Designing a nanobody against an archaeal UPF0147 family protein

Target, a UPF0147 family protein from a Candidatus Woesearchaeota archaeon: MIAKLQENINEILKALASLKEDESVPKNIRAKIEEIIVILNEDSDISGKVGKSLHTLDEVSEDLNIQPFIRTQIWNITSMLEKLNH

Starting nanobody (VHH): DVQLVESGGGLVQPGGSLRLSCAASGRSISNYVMGWFRQAPGKEREFVVAILLTVIKNDAVSLEGRFTISRDNAKNTVYLQINSLRPEDTAVYYCASSEDVNIERAKSPDYYDYWGQGTLVTVSS

Predicted complex (target, then binder):
């Protein structure tokens, strides 16, 4: 159970890292991605991390400049995060 | 390729302070986990501290907050500030870099993909 949780978190972190390093992603969106990487690496409870991360992703989704491919990746990451609560 | 070069080691007296540097080339350090390890004679390589973005992972209990990691992204350099030096801090200090962004794995030497050659710190009266 805990080993699977850590594997799932690592998968989410790899997806976030890919977005962070993609130069076609606007700088303001990359900064939000960095915030989520930080949140998921903090020494705190998983429920709090997921909640904060989902909130930050919602802020990205409200950005009118978001390109379609970024929106698709945000949706995928959101789905992965929501599964951590189950 | 990523190359890491440590510097700043030397002979210091107990109670002194020292700042080690790790100059990186080939990649930006701001995107990766950067860590410091040390190896005393006859011992295994020991984790000291790591940094990813604003997150710091350290062995705070055994090191009593005497070791502080920082970085200068413009110089692509990571630092280790060592305060209140003790004879047991005598070791070769190594800088390491991982291509991953999961700092929970940073205590394991196997997590790191690149290593410097080390810099010797000797603490003696």
């Amino acid at each position: 159970m805990i080993a699977k949780l850590q594997e799932n978190i690592n998968e989410i972190l790899k997806a976030l890292a890919s977005l962070k390093e993609d130069e076609s992603v606007p700088k303001n969106i990359r900064a939000k991605i960095e915030e989520i990487i930080v949140i998921l690496n903090e020494d705190s409870d998983i429920s709090g991390k997921v909640g904060k991360s989902l909130h930050t992703l919602d802020e990205v989704s409200e950005d009118l400049n978001i390109q379609p491919f970024i929106r698709t990746q945000i949706w995928n990451i959101t789905s992965m995060l929501e599964k951590l609560n189950h | 390729d990523v190359q890491l070069v440590e510097s700043g080691g030397g002979l210091v007296q107990p109670g002194g302070s020292l700042r080690l540097s790790c100059a990186a080339s080939g990649r930006s350090i701001s995107n990766y986990v950067m860590g410091w390890f040390r190896q005393a004679p006859g011992k295994e390589r020991e984790f000291v501290v790591a940094i990813l973005l604003t997150v710091i992972k350290n062995d705070a209990v055994s090191l009593e907050g005497r070791f502080t990691i920082s970085r200068d992204n413009a110089k692509n350099t990571v630092y280790l500030q060592i305060n209140s030096l003790r004879p047991e801090d005598t070791a070769v200090y190594y800088c390491a870099s991982s291509e991953d962004v999961n700092i929970e794995r940073a205590k394991s030497p196997d997590y790191y993909d690149y290593w410097g050659q080390g810099t010797l710190v000797t603490v003696s009266s």

The site is largely helical, spanning two stretches of the target, roughly Asn10 to Lys20 and Glu34 to Asn41. In the starting design, the binder's CDR1 hydrogen-bonds through Asn31 to target Lys20. In CDR2, Leu53 rests on target Glu34, Ile37 and Val38, and Val55 on Val38 and Asn41. In CDR3, Val101 lies against target Leu13 and Ala17, Asn102 meets Asn10 and Leu13, and the backbones of Val101 and Ile103 hydrogen-bond to target Asn41. Numbering is sequential along each chain, with no antibody scheme.

All structures and binding outcomes here are computed, and none rests on an experimental measurement. Every swap is made in the binder, and each mutant is built on and compared with the baseline, the best design up to that point.

Mutant 1. What does Leu53Asp/Thr54Glu do in CDR2? Prediction: The pair is predicted to impair binding severely. In the baseline, Leu53 covers target Glu34, Ile37 and Val38, while Thr54 only grazes Val38. The mutant has no reliable bound structure. Two negative charges probably suit neither the greasy patch nor the acidic Glu34, though the blame cannot be divided between the swaps.

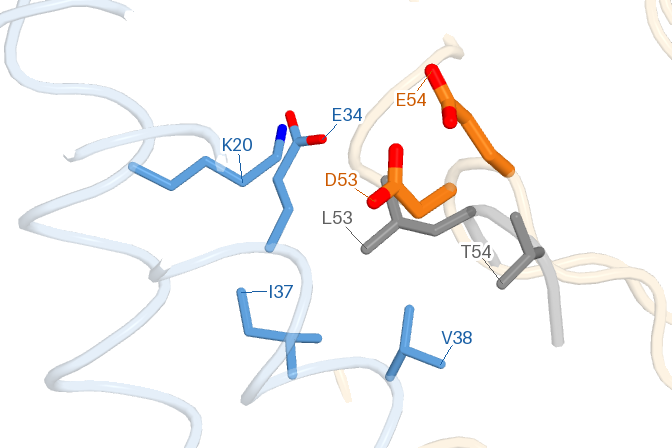
Leu53Asp/Thr54Glu overlaid on the baseline pose near target Lys20, Glu34, Ile37 and Val38, with old side chains gray, new ones orange and target residues blue. The close-ups each come from a single predicted structure, whose polar contacts are dashed; the text counts only contacts that most of the models share.

Mutant 2. How does Tyr32Glu/Ile103Val fare? Prediction: This mutant is predicted to bind far more weakly. Tyr32 in CDR1 brushes target Glu21, and Ile103 in CDR3 holds target Asn41 through both backbone and side chain. No trustworthy pose emerges after the swaps. The new glutamate may repel Glu21, and valine offers one carbon fewer for packing, but either change could be responsible.

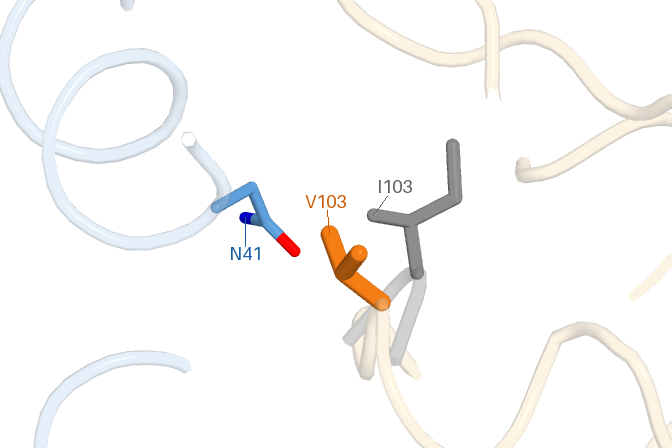
Ile103Val overlaid on the baseline pose beside target Asn41.

Mutant 3. What follows from Ile103Tyr? Prediction: The swap is computed to be strongly unfavorable. Isoleucine's packing and backbone hydrogen bond with target Asn41 give way to a complex that cannot be modelled with confidence. Tyrosine has the same backbone atoms, so the likely trouble is a long, flat ring that fits poorly where a compact, branched side chain sits.

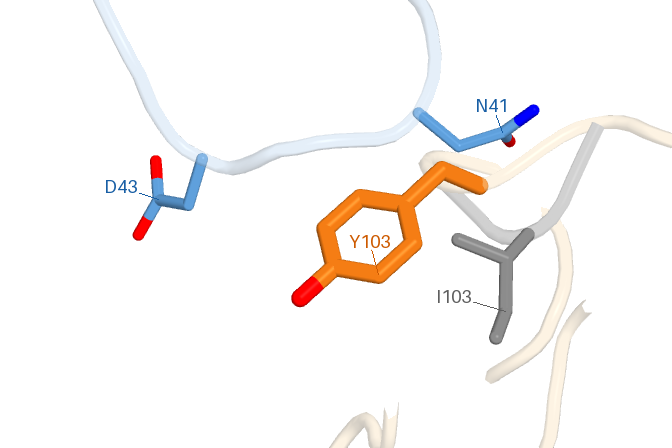
Ile103Tyr overlaid on the baseline pose near target Asn41 and Asp43.

Mutant 4. What is the effect of Thr54Val? Prediction: It is predicted to be very harmful. Thr54 makes only glancing contact with target Val38, yet the mutant has no dependable pose, so the contacts do not explain the result. Valine is nearly the same shape but has a methyl in place of the hydroxyl, which may be needed to shape CDR2 or keep this spot polar.

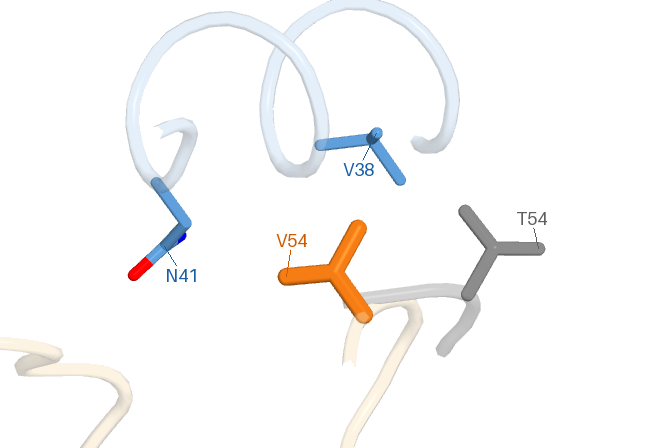
Thr54Val overlaid on the baseline pose near target Val38 and Asn41.

Mutant 5. How does Asn102Tyr affect the complex? Prediction: The mutant is predicted to bind far more tightly. Asn102 in CDR3 hydrogen-bonds to target Asn10 and leans on Leu13. Tyrosine gives up that bond but lies across Gln6, Ile9, Asn10 and Leu13, which span two turns of helix. Covering the nonpolar Ile9 and Leu13 with a broad ring is probably worth more than the lost polar contact. This mutant becomes the baseline.

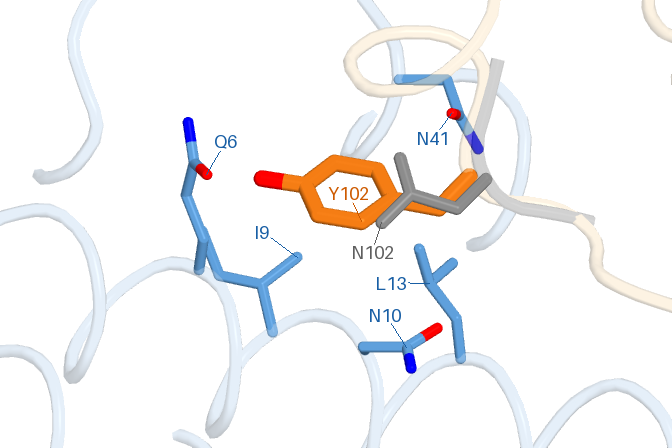
Asn102Tyr with target Gln6, Ile9, Asn10, Leu13 and Asn41.

Mutant 6. What comes of Val55Asn/Asp100Arg? Prediction: Together they are computed to be highly unfavorable. Val55 nestles against target Val38 and Asn41, whereas Asp100 in CDR3 only skims Asn10 and Lys14. The mutant cannot be placed reliably on the target. Asparagine puts a polar amide at a hydrophobic contact, and arginine brings positive charge near Lys14, so both swaps are plausible causes.

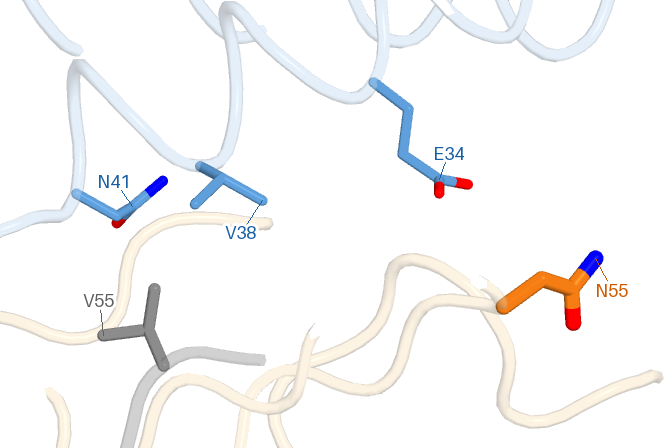
Val55Asn overlaid on the baseline pose near target Glu34, Val38 and Asn41.

Mutant 7. How does the design respond to Ile103Gly? Prediction: The swap is predicted to impair binding greatly. Glycine removes the side chain that rests on target Asn41, and no convincing pose remains. It also loosens the backbone that makes the hydrogen bond. Taken with Ile103Tyr, this suggests that the position needs a side chain of particular size and shape.

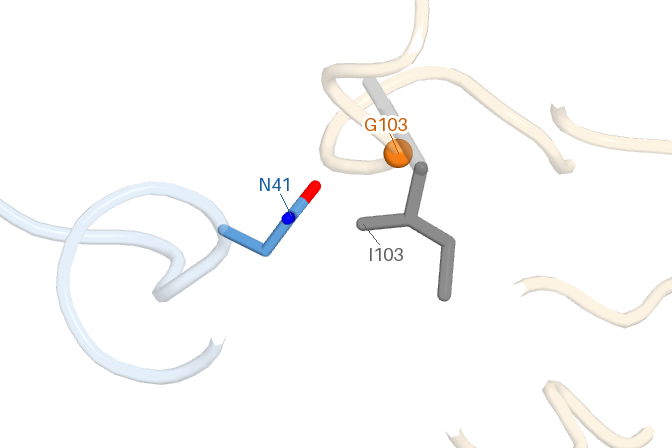
Ile103Gly beside target Asn41.

Mutant 8. What does Asp100Asn do? Prediction: It is predicted to be harmless, with no clear gain. Aspartate lightly touches target Asn10 and Lys14, and asparagine lightly touches only Lys14. The negative charge apparently contributes little despite the nearby lysine. The baseline keeps Asp100.

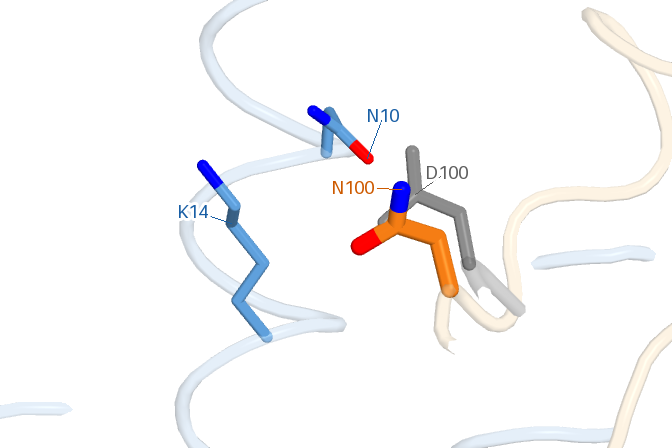
Asp100Asn with target Asn10 and Lys14.

Mutant 9. What is the outcome of Leu53Glu/Glu104Thr? Prediction: Much weaker binding is predicted. Leu53 sits on target Glu34, Ile37 and Val38, and Glu104 in CDR3 just reaches Gln6 and Asn41. The mutant yields no credible bound structure. As in mutant 1, an acid replaces leucine on a largely nonpolar patch beside Glu34. That is the likelier culprit, although Glu104Thr is not tested alone.

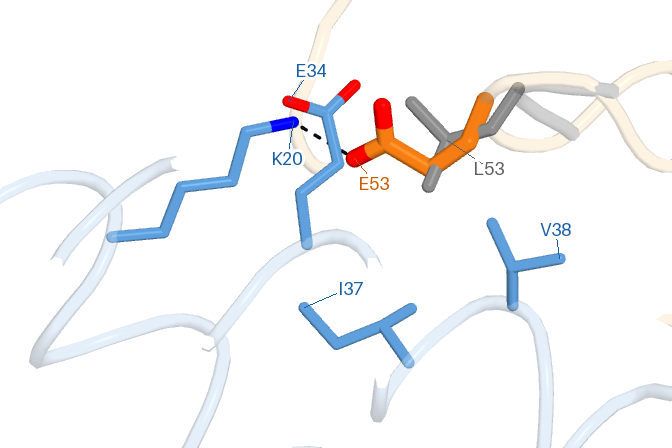
Leu53Glu near target Lys20, Glu34, Ile37 and Val38.

Mutant 10. What happens with Tyr102His? Prediction: The change is computed to be very unfavorable. Tyrosine packs against target Gln6, Ile9, Asn10 and Leu13. Histidine keeps Ile9 and Leu13 and hydrogen-bonds to Gln6, but no longer packs against Gln6 or Asn10. Its smaller, more polar ring seems to cover too little of the helix for a hydrogen bond to compensate.

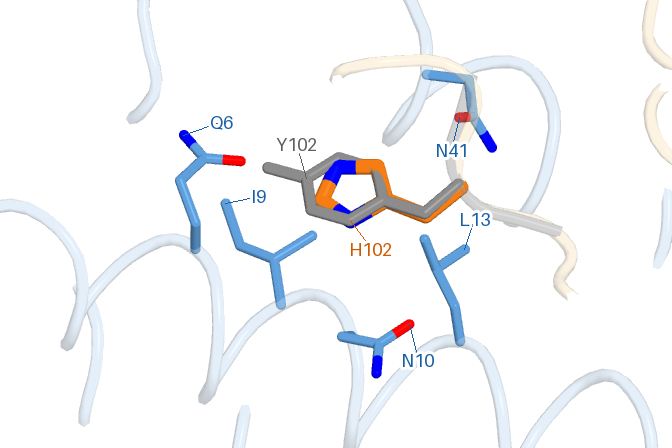
Tyr102His with target Gln6, Ile9, Asn10, Leu13 and Asn41.

Mutant 11. How does Asp100Asn/Val101Pro compare with the baseline? Prediction: The pair is predicted to improve binding. Asn100 hydrogen-bonds to target Asn10, which aspartate only skims. Pro101 retains valine's contacts with Leu13 and Ala17 and the backbone bond to Asn41. Since Asp100Asn alone is neutral, the gain appears to need proline, by itself or in partnership. Its ring may stiffen CDR3 and help aim Asn100. Both swaps enter the baseline.

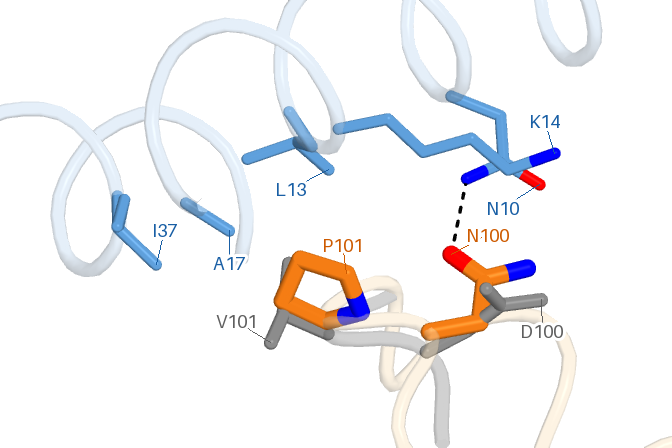
Asp100Asn/Val101Pro with target Asn10, Leu13, Lys14, Ala17 and Ile37.

Mutant 12. What does Val55Ala do to the interface? Prediction: The swap is predicted to be severely harmful. Valine presses against target Val38 and Asn41, and with alanine the pose becomes uncertain. Losing two methyl groups probably leaves this contact underfilled. Mutant 6 fits the same need for nonpolar bulk, and here the position is tested alone.

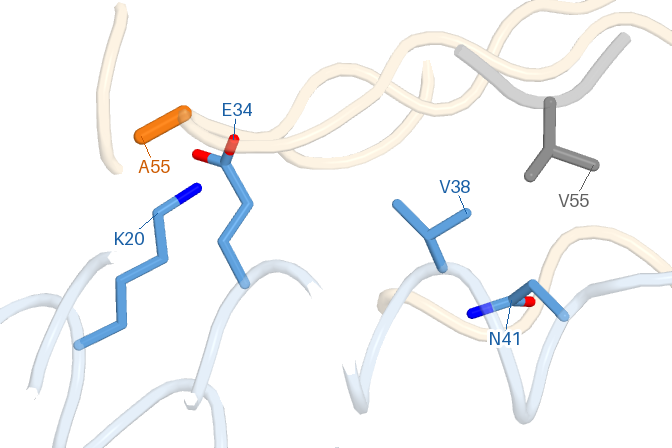
Val55Ala overlaid on the baseline pose near target Lys20, Glu34, Val38 and Asn41.

Mutant 13. What results from Leu53Gly/Glu104Asp? Prediction: These swaps are predicted to impair binding sharply. Leucine's hold on target Glu34, Ile37 and Val38 shrinks to a faint touch on Val38. Asp104 engages more than glutamate does, lying against Gln6 and hydrogen-bonding to Asn10. However, binder Asn100 loses its own bond to Asn10, and Tyr102 stops packing against Gln6 and Ile9. Both the uncovered patch and the disturbed CDR3 may contribute.

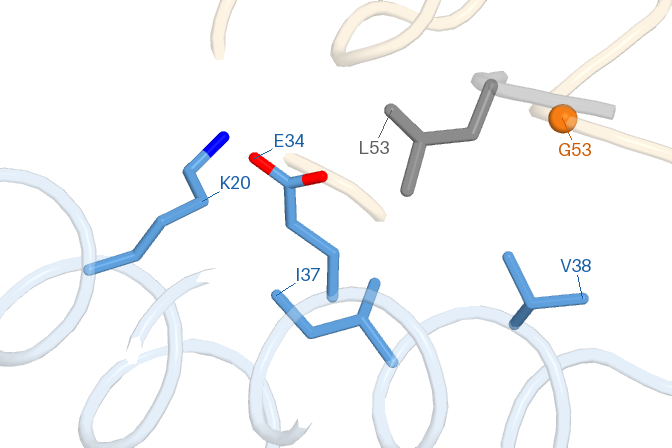
Leu53Gly near target Lys20, Glu34, Ile37 and Val38.

Mutant 14. What is the effect of Leu52Ile/Arg105Gly? Prediction: The combination is computed to be favorable. Ile52 in CDR2 rests on target Asn41, as leucine does. Gly105 in CDR3 gives up arginine's salt bridge to target Glu7 and makes no lasting contact. Elsewhere, Pro101 gains packing against Lys14 and Tyr102 a hydrogen bond to Gln6. The loops may settle more snugly, outweighing the salt bridge, but neither swap can be credited alone. Both are carried into the baseline.

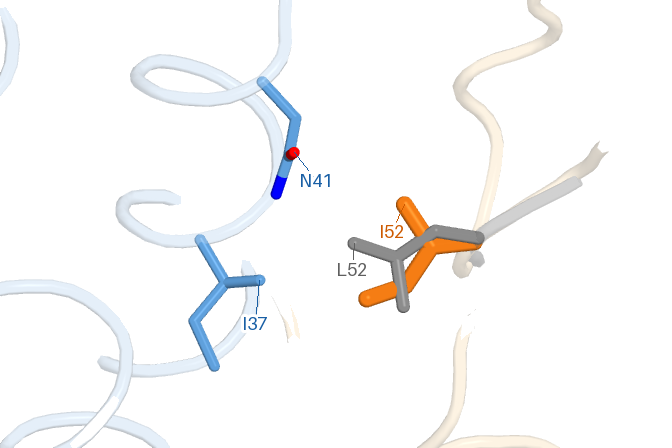
Leu52Ile with target Ile37 and Asn41.

Mutant 15. How does Thr54Ser fare? Prediction: The mutant is predicted to bind about as tightly as the baseline. Serine grazes target Val38 just as threonine does. It keeps the hydroxyl that valine lacks in mutant 4, which suggests that this group matters more than the methyl. Thr54 stays in the baseline.

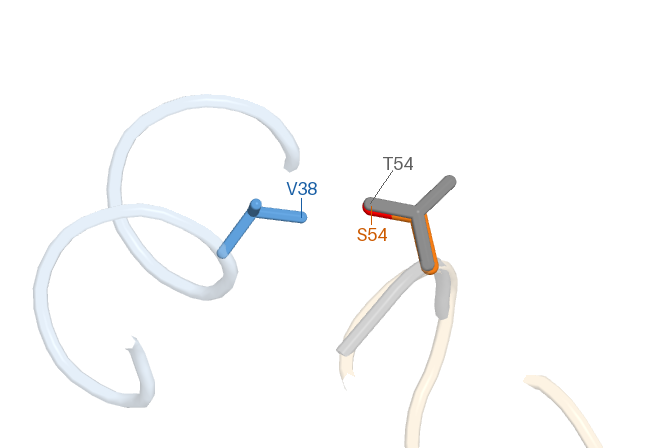
Thr54Ser beside target Val38.

Mutant 16. What follows from Asn100Tyr/Tyr102Lys? Prediction: The pair is predicted to be very harmful. Tyr100 keeps a hydrogen bond to target Asn10 and adds packing against Asn10 and Lys14. Lys102 bonds to Asn10 and reaches Leu13, but loses tyrosine's contacts with Gln6 and Ile9. The swaps are not separated, yet the result agrees with asparagine and histidine at 102: a hydrogen bond seems a poor substitute for the broad ring.

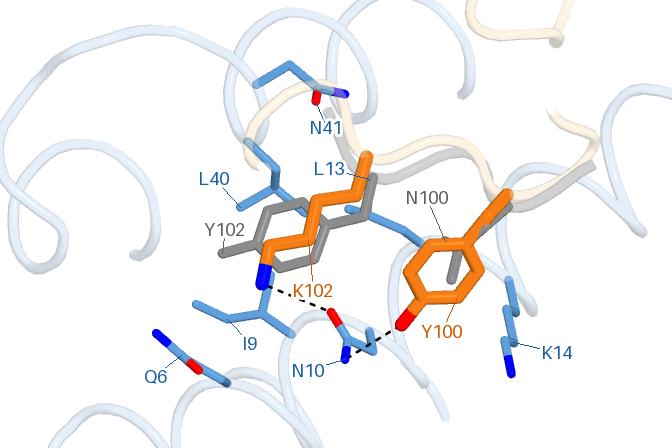
Asn100Tyr/Tyr102Lys with target Gln6, Ile9, Asn10, Leu13, Lys14, Leu40 and Asn41.

The best design overall is mutant 14, which carries Leu52Ile/Asp100Asn/Val101Pro/Asn102Tyr/Arg105Gly relative to the start. It is predicted to bind far more tightly than the starting nanobody, and its interface is modelled with confidence.

Final nanobody: DVQLVESGGGLVQPGGSLRLSCAASGRSISNYVMGWFRQAPGKEREFVVAIILTVIKNDAVSLEGRFTISRDNAKNTVYLQINSLRPEDTAVYYCASSENPYIEGAKSPDYYDYWGQGTLVTVSS

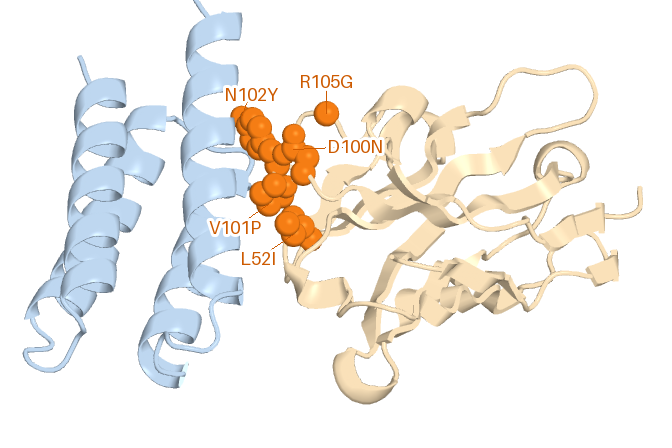
The final complex, with the target pale blue, the binder pale orange and side chains that differ from the start shown as orange spheres.

For this target, the predictions favor close-fitting nonpolar and aromatic side chains on both helical stretches. In the binder's CDR3, they favor tyrosine at 102, spread over target Gln6, Ile9, Asn10 and Leu13, and proline at 101 against Leu13, Lys14 and Ala17, paired with Asn100 bonding to Asn10. Target Asn41 is a hub, hydrogen-bonded to the backbones of binder Pro101 and Ile103 and flanked by Ile52, Val55 and Ile103. Isoleucine is preferred over tyrosine or glycine at 103.

In CDR2, the predictions favor Leu53 over the target's Ile37 and Val38 patch, valine's bulk at 55, and threonine or serine at 54. CDR1 supplies a polar rim in the final model, with Arg27 forming a salt bridge to target Glu21 and Asn31 and the Ser30 backbone bonding to Lys20, though these positions are never varied. The salt bridge from binder position 105 appears dispensable, at least alongside Ile52.

The predictions argue against shrinking position 55, putting valine at 54, or trading Tyr102 for a more polar side chain. They also disfavor acids or glycine at 53, though that evidence comes only from double swaps.